# Shaping a nanobody against a bacterial thiamine-binding domain protein

The target was a bacterial protein annotated as containing a thiamine-binding protein domain. The site on it was mostly helical, with exposed nonpolar side chains lying among charged ones. The binder was a nanobody of 117 residues. Every structure and every effect on binding described here was a computer prediction, with nothing measured at the bench.

Target sequence: MAIVEISVAPLGTGEGGVSRYVAACVELVKASGLNYELTPMGTVIEGEIDELFPLLQRMHEAPFGMAAQRVSTLIKLDDRRDGAAHDLKGKVAVVEDRMKTHPNG

Starting nanobody: EVQLVESGGGLVQTGGSLRLSCTASGSISVLIFTGWYRQVPGTQYELVAGILRSGKIYYEDSVKGRFTISRDNAKNTLYLQMNSLKPEDTGMYYCAGLYIETAKQSWGQGTQVTVSS

Backbone model:
């Protein structure tokens, strides 16, 4: 199971903001059915490698089909295979459980 | 595959109006983005107006206030209402869509719009 953070930035479009491109990428993530979360820095998506990479490719490609001519994409991938929970909620839950199960007293 | 067929082009005088239609052969819901492009031969294609599956709309600055894009999902049809037409709006107008599953485009054959002085 992996978590990826992706930021798709079309360059040189001549328009203020990148809202149509970002919106298209978010709609692609929604259509994939994978768990995701929008952040100020990009979009965080969880899934298996075989599910993630085709989606990342479509997100990078989509601006070219909306009149973009140059796209800069940042991808950070964290893939954990040691059997521990590796999802957005699992990371938060592990931290919360450690706080609850180790009180000094 | 979805096939796109444009209609409604023609010759109009400056200040006139036209309404373009683009009918899809299948469900328009397989497209994440649909829009109208135009070209004068020998130039690059220009995205004139587009609409995301969610309904979010984009217009090129030169057509804002004059052109209106709309979509009828039940009829799988995209419309472009063009008002206050100018000679510089002359060109071949194409309907194009972007597939959700592949991020590839499908293009129509185009319809000619000619605006006389």

Residues are numbered sequentially along each chain, without an antibody numbering scheme. On the target, one helical stretch supplied Arg20, Ala23, Ala24, Glu27, Leu28 and Ala31. Another supplied Arg58, Glu61, Ala62, Phe64, Gly65 and Met66, followed by Ala67 and Gln69 in a loop. The nanobody met this surface with its three binding loops, CDR1, CDR2 and CDR3, and part of its framework.

Each mutant carried a single mutation and was compared with the baseline, the best design up to that point.

## CDR3 at the target's Gly65

L98A, in CDR3, ranked far lower than the starting design. The binder's Leu98 had rested against the target's Ala62, Gly65 and Met66, and with alanine there the nanobody could not be placed reliably on the target. Small residues such as alanine and glycine leave room on a helix for a partner's side chain. Leucine probably filled that room in a way that a lone methyl group could not.

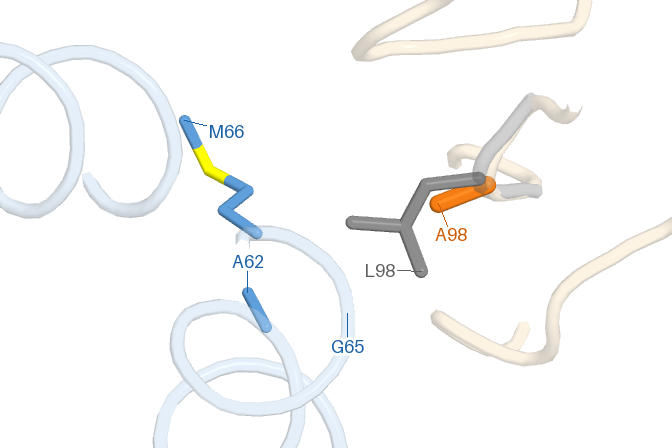
The L98A mutation beside the target's Ala62, Gly65 and Met66, with the old side chain in gray, the new one in orange and target residues in blue. In every panel, a dashed line is a polar contact in that particular model; the text follows the consensus of the predictions, so the two can differ.

For Q105H, further along CDR3, the predicted effect was strongly negative. The binder's Gln105 had lain against the target's Gly65 and hydrogen-bonded to its backbone, and histidine did both as well. The contacts therefore did not explain the drop, although a rigid ring may be harder than an amide to accommodate so close to the target's main chain.

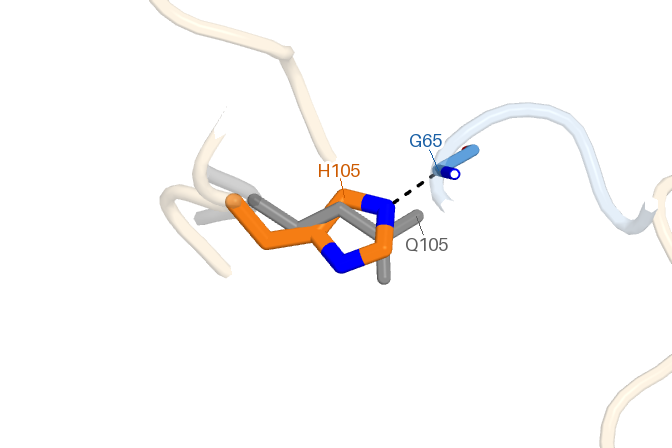
Q105H shown with the target's Gly65.

## CDR2 at the target's Ala23, Ala24 and Glu27

The CDR2 mutant L52M ranked lower than the baseline. The binder's Leu52 had covered the target's Ala23, Ala24 and Glu27, whereas methionine met only the alanines. The neighboring Ser54 of the binder also lost its hydrogen bonds to Glu27, and new contacts from CDR1 and CDR3 did not make up the difference. Methionine is just as much a nonpolar residue, so its slimmer, more flexible shape was the likelier problem.

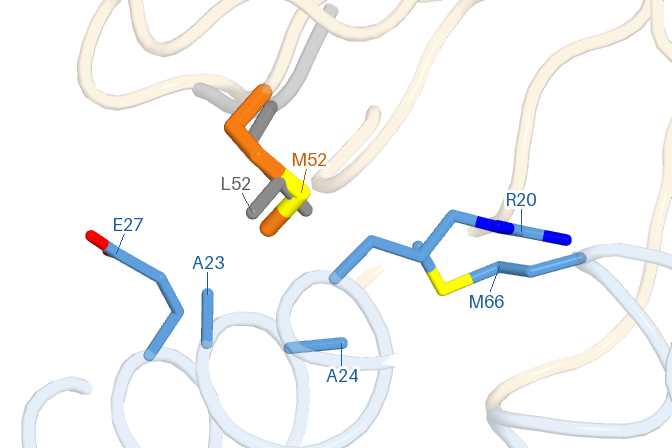
L52M among the target's Arg20, Ala23, Ala24, Glu27 and Met66.

## CDR3 along the target's Arg58 to Gly65

Q105N, in CDR3, ranked higher than the baseline. Asparagine kept glutamine's contact with the target's Gly65 and the hydrogen bond to its backbone, while the binder's Ala103 gained a contact with the target's Ala62. Asparagine offers the same amide on a side chain one carbon shorter, which may have let the loop settle closer to the helix. This mutant became the baseline, and Asn105 was carried forward.

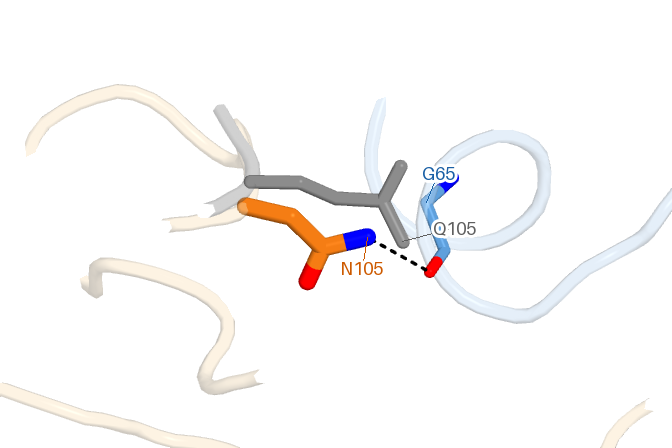
Q105N shown with the target's Gly65.

The predicted effect of A103I, in the same loop, was negative. The binder's Ala103 had sat against the target's Arg58, Glu61 and Ala62. Isoleucine kept Arg58 and Glu61 but traded Ala62 for Gln57, and the binder's Asn105 lost both its hydrogen bond and its packing at the target's Gly65. The extra bulk seems to have propped this part of CDR3 away from the helix.

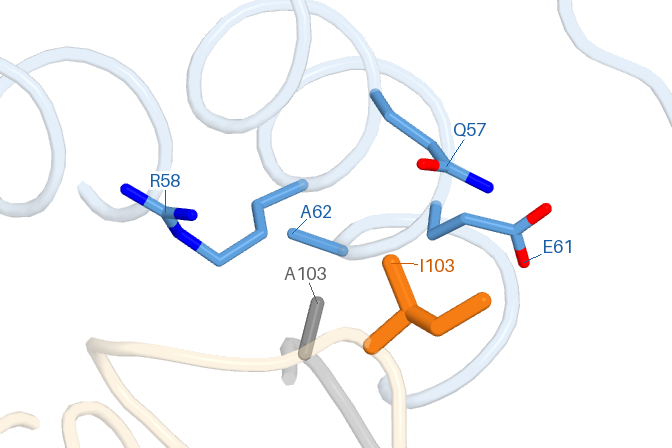
A103I with the target's Gln57, Arg58, Glu61 and Ala62.

T102K, one position earlier, ranked below the baseline. Threonine and lysine each only grazed the target's Arg58, but the surroundings shifted. The binder's Ala103 moved from the target's Ala62 toward Gln57, and Asn105 let go of the target's Gly65, while framework residue Leu47 picked up the target's Met66. A positive charge near an arginine may have been unwelcome, though a disturbed loop shape could also account for the result.

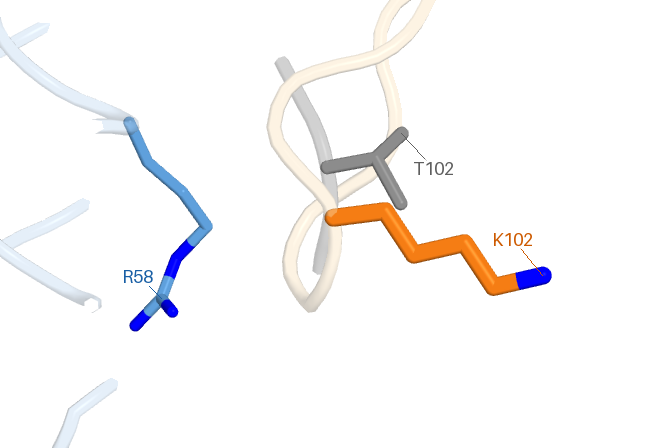
T102K near the target's Arg58.

## CDR1 at the target's Met66, Glu27 and Leu28

In CDR1, F33V had a negative predicted effect. The binder's Phe33 had leaned on the target's Met66, and valine still reached it, although the binder's Ala103 lost touch with the target's Ala62. Methionine makes a good partner for a broad nonpolar side chain, and the short, forked valine presumably covered it less well than the ring had.

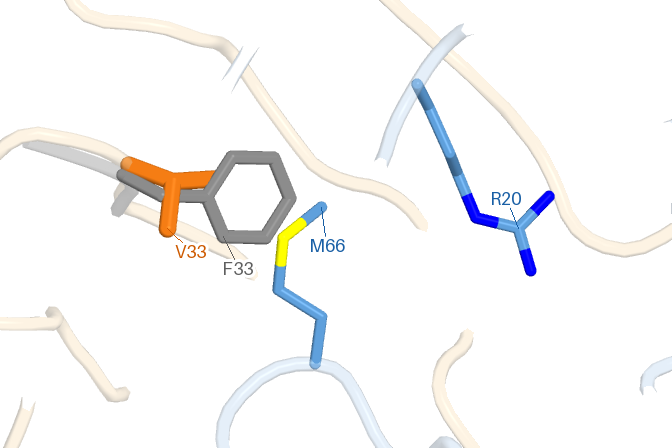
F33V with the target's Arg20 and Met66.

The neighboring mutant, I32E, ranked far lower than the baseline. The binder's Ile32 had nestled against the target's Glu27 and Leu28, and the glutamate version yielded no dependable model of the complex. The likely reason was that a carboxylate in this spot would face the like charge of Glu27 while offering little to the nonpolar Leu28.

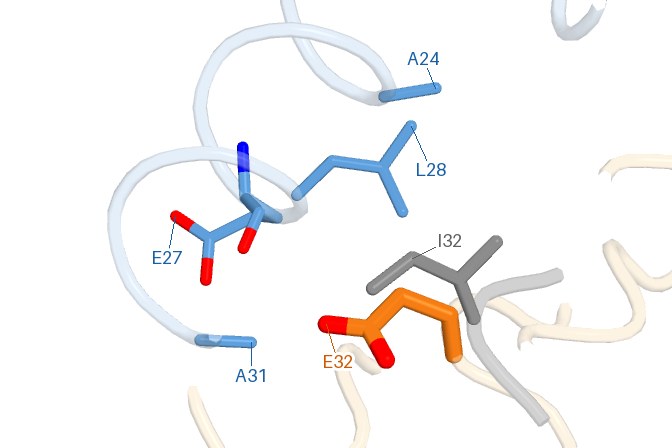
I32E with the target's Ala24, Glu27, Leu28 and Ala31.

F33Y had a large negative predicted effect. Tyrosine stayed against the target's Met66, as phenylalanine had. Elsewhere, the binder's framework residue Tyr37 lost its hydrogen bond to the backbone of the target's Gly65, and Ser54 lost its backbone hydrogen bond to the target's Glu27. Since the only addition was a hydroxyl, the spot may have had neither the space nor a partner for a polar tip.

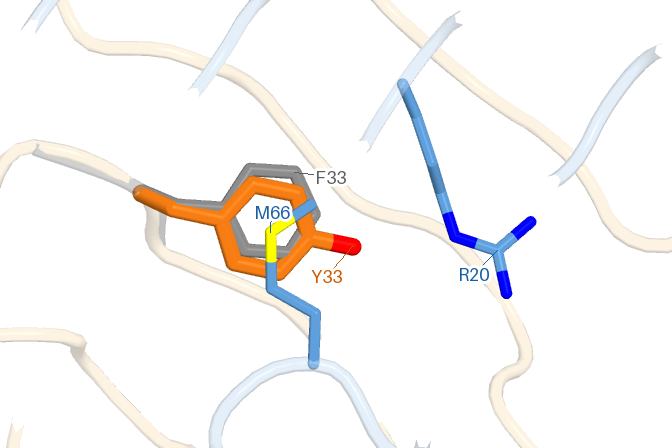
F33Y with the target's Arg20 and Met66.

## CDR2 over the target's Ala23 and Ala24

With L52T in CDR2, the design ranked much lower. Threonine touched the target's Glu27 and formed a new hydrogen bond to it, but gave up leucine's contacts with the target's Ala23 and Ala24. The binder's Ile32 and Tyr58 gained contacts along that helix, while its Tyr37 lost the hydrogen bond to the target's Gly65. Taken with L52M, this suggested that leucine's value lay in spanning the alanines and Glu27 together.

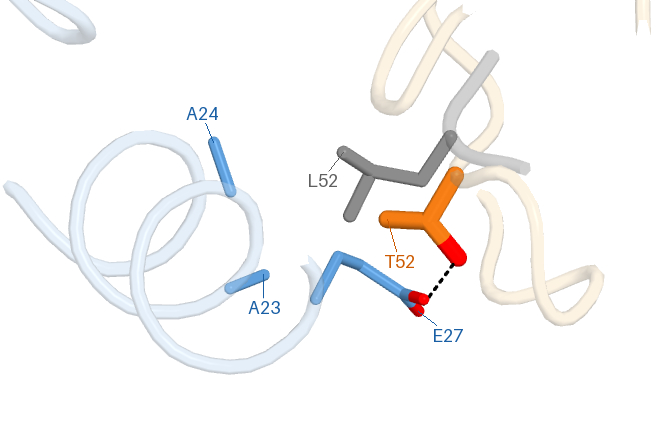
L52T with the target's Ala23, Ala24 and Glu27.

## Binder position 33 at the target's Met66

F33I ranked far below the baseline. Like phenylalanine, isoleucine contacted the target's Met66, but the binder's Ser54 lost its backbone hydrogen bond to the target's Glu27. That modest change did not readily explain so large a fall. Isoleucine shares with valine a branch at the beta carbon, right next to the backbone, and this shape may have fitted poorly here.

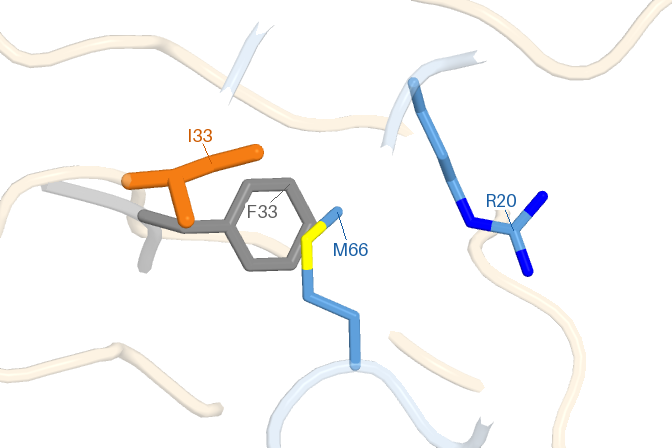
F33I with the target's Arg20 and Met66.

F33L ranked about level with the baseline. Leucine maintained the contact with the target's Met66. The binder's Leu47 switched from the target's Arg20 to Met66, and Asn105 no longer lay snugly against the target's Gly65. An aromatic ring was apparently optional, provided the side chain was nonpolar and, like phenylalanine, branched farther from the backbone. With no gain from the swap, the baseline kept Phe33.

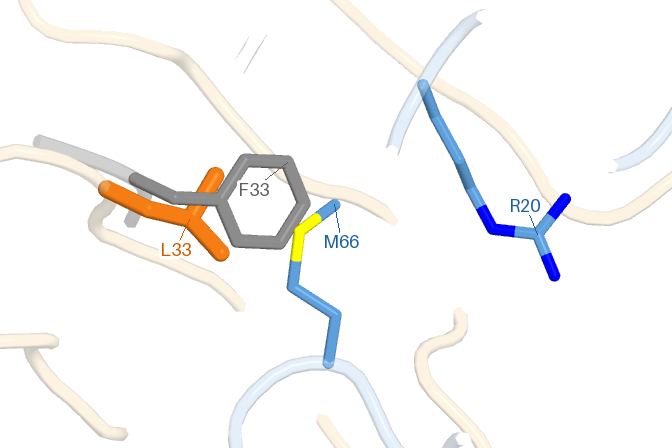
F33L with the target's Arg20 and Met66.

The predicted effect of F33S was strongly negative. Where phenylalanine had covered the target's Met66, serine left the nanobody without a trustworthy binding position, so there were no new contacts to examine. Serine is both small and polar, and it probably removed most of the nonpolar surface that this position offered.

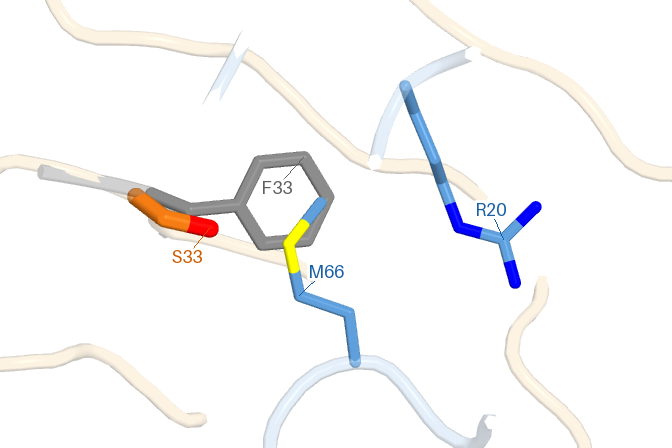
F33S laid onto the earlier design's pose, with the target's Arg20 and Met66.

## Binder residues near the target's Arg58 and Arg20

T102W, in CDR3, ranked far lower than the baseline. Despite its size, tryptophan merely brushed the target's Arg58, as threonine had, and the binder's Ala103 slipped off the target's Ala62. The contacts said little about why the penalty was so large. Both lysine and tryptophan displaced that neighboring contact, hinting that a compact residue at 102 helped the loop hold its shape.

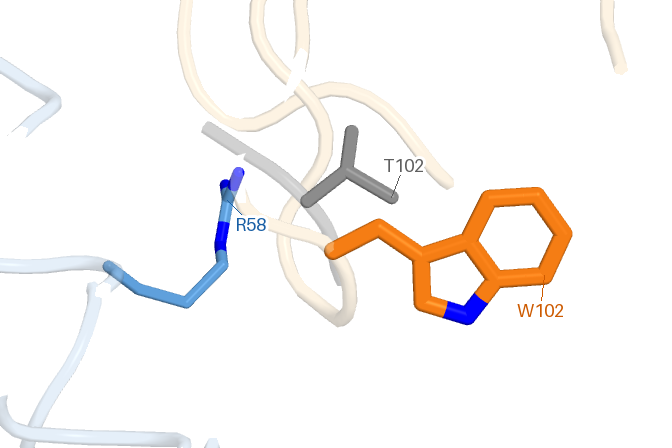
T102W near the target's Arg58.

For Y58N, in CDR2, the predicted effect was large and negative. The binder's Tyr58 had lain along the target's Arg20. Asparagine still touched that arginine, while the binder's Ala103 lost its contact with the target's Ala62. An aromatic face can cover an arginine's long side chain and interact with its positive charge, and a small amide was probably a poor substitute.

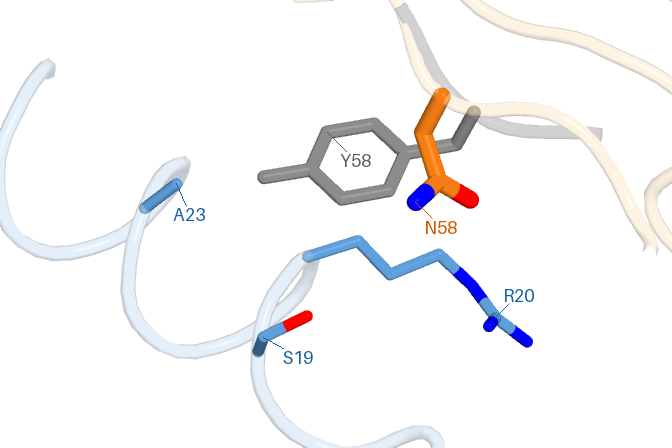
Y58N with the target's Ser19, Arg20 and Ala23.

## CDR1 and CDR2 along the target's Arg20 to Ala31

I32L, in CDR1, had a positive predicted effect. Leucine met the target's Glu27 and Leu28 just as isoleucine had, and nothing changed elsewhere, so the contacts alone did not account for the gain. The two residues are isomers, and moving the branch away from the backbone may simply have improved the fit against the helix. Leu32 joined Asn105 in the new baseline.

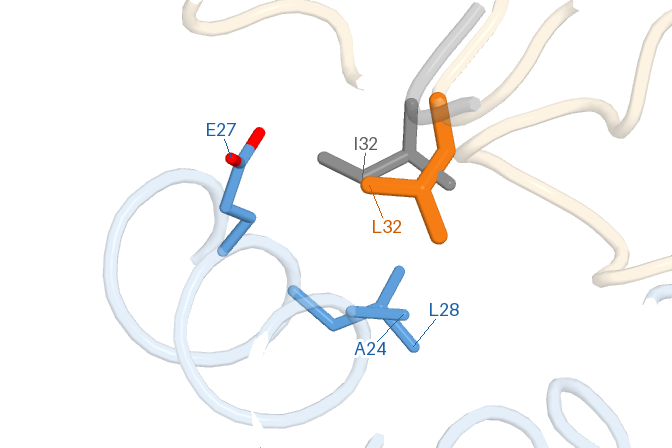
I32L with the target's Ala24, Glu27 and Leu28.

The CDR2 mutant R53I ranked higher than the baseline. The binder's Arg53 had made only glancing contact with the target's Glu27 and Ala31, whereas isoleucine settled against Glu27. The binder's Ile100 also gained the target's Leu28 and Ala31, and its Tyr37 gained the target's Ala67.

The improvement came even though the binder's Ser54 lost its hydrogen bonds to Glu27. Arginine might seem the natural partner for a glutamate, but glutamate also has a nonpolar stem, and close packing appeared to be worth more here than a loosely placed opposite charge. Ile53 was carried forward alongside Leu32 and Asn105.

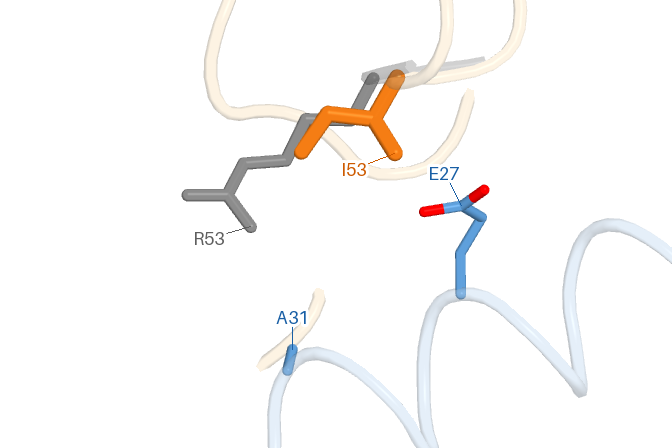
R53I with the target's Glu27 and Ala31.

Y58H, also in CDR2, ranked lower than this baseline. Histidine preserved the contact with the target's Arg20 and added a hydrogen bond to it, and another formed between the binder's Gln44 and the target's Gln69. The binder's Leu98 also met the target's Gly65. However, the binder's Tyr37 came away from the target's Met66 and Ala67, and Leu52 from the target's Glu27. As with asparagine, a smaller polar side chain seemed unable to replace tyrosine's broad ring.

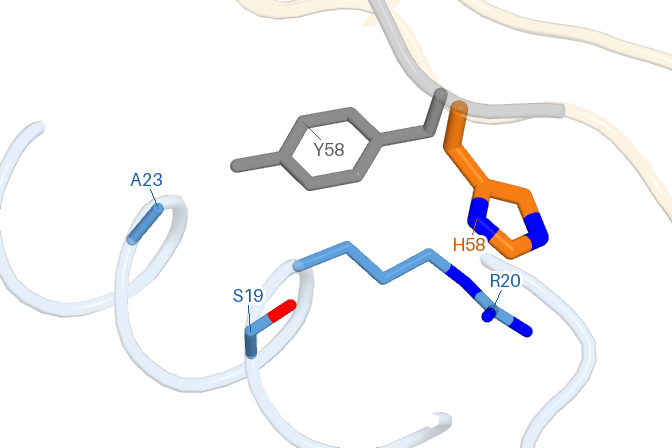
Y58H with the target's Ser19, Arg20 and Ala23.

The predicted effect of L32V, in CDR1, was negative. In this baseline the binder's Leu32 reached the target's Ala24 as well as Glu27 and Leu28. Valine fell short of Ala24, and renewed packing between the binder's Asn105 and the target's Gly65 did not compensate. Valine and isoleucine had now each ranked below leucine, suggesting a preference for a nonpolar side chain with its bulk set farther out.

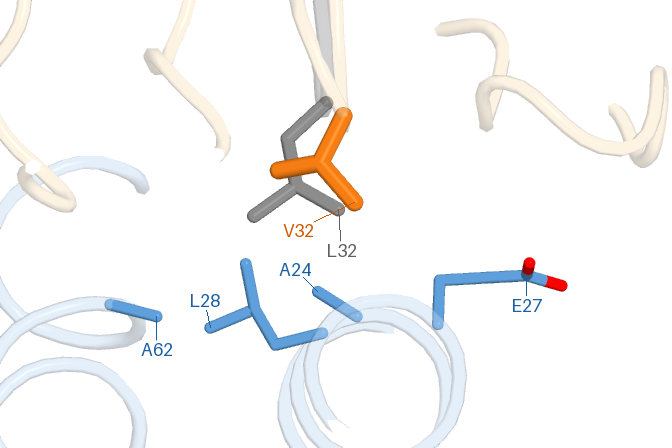
L32V with the target's Ala24, Glu27, Leu28 and Ala62.

## The whole interface

The best design overall combined I32L, R53I and Q105N. It ranked far higher than the starting nanobody, and its interface was predicted with confidence.

Final nanobody: EVQLVESGGGLVQTGGSLRLSCTASGSISVLLFTGWYRQVPGTQYELVAGILISGKIYYEDSVKGRFTISRDNAKNTLYLQMNSLKPEDTGMYYCAGLYIETAKNSWGQGTQVTVSS

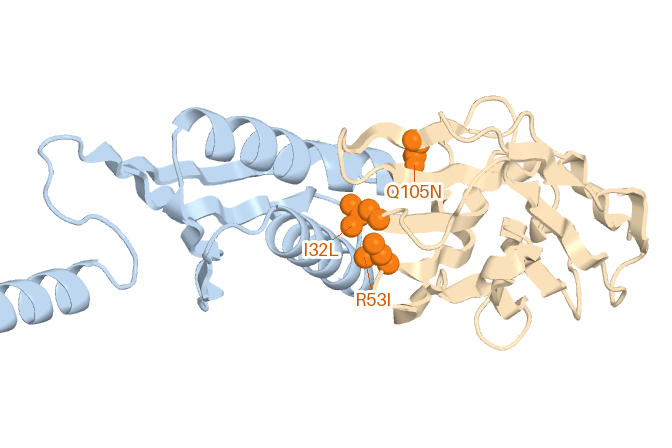
The final complex, with the target in pale blue, the binder in pale orange and the side chains that differ from the start as orange spheres.

The predictions favored well-fitted nonpolar side chains across both of the target's helices. Around the target's Ala23, Ala24, Glu27 and Leu28, that meant leucine at binder positions 32 and 52 and isoleucine at 53. The target's Met66 was best served by phenylalanine or leucine at binder position 33, together with Leu98, which also covered the target's Ala62. Against the target's Arg20, they favored the broad ring of the binder's Tyr58.

Where CDR3 ran along the target's Arg58 to Gly65, the predictions favored compact residues: Thr102, Ala103 and Asn105, whose short amide suited a position hydrogen-bonded to the Gly65 backbone. The binder's Tyr37, Gln44, Tyr45, Leu47 and Ile100 completed the modelled interface, with Tyr37 and Tyr45 hydrogen-bonding to the target's backbone, but none of these was varied.

The predictions argued against a negative charge at binder position 32, a polar or beta-branched residue at 33, shrinking Leu52, Tyr58 or Leu98, and adding bulk at 102, 103 or 105. They also cautioned against trading nonpolar coverage for a new hydrogen bond. On this target, they favored side chains whose shape matched the helical surface, even beside its charged residues.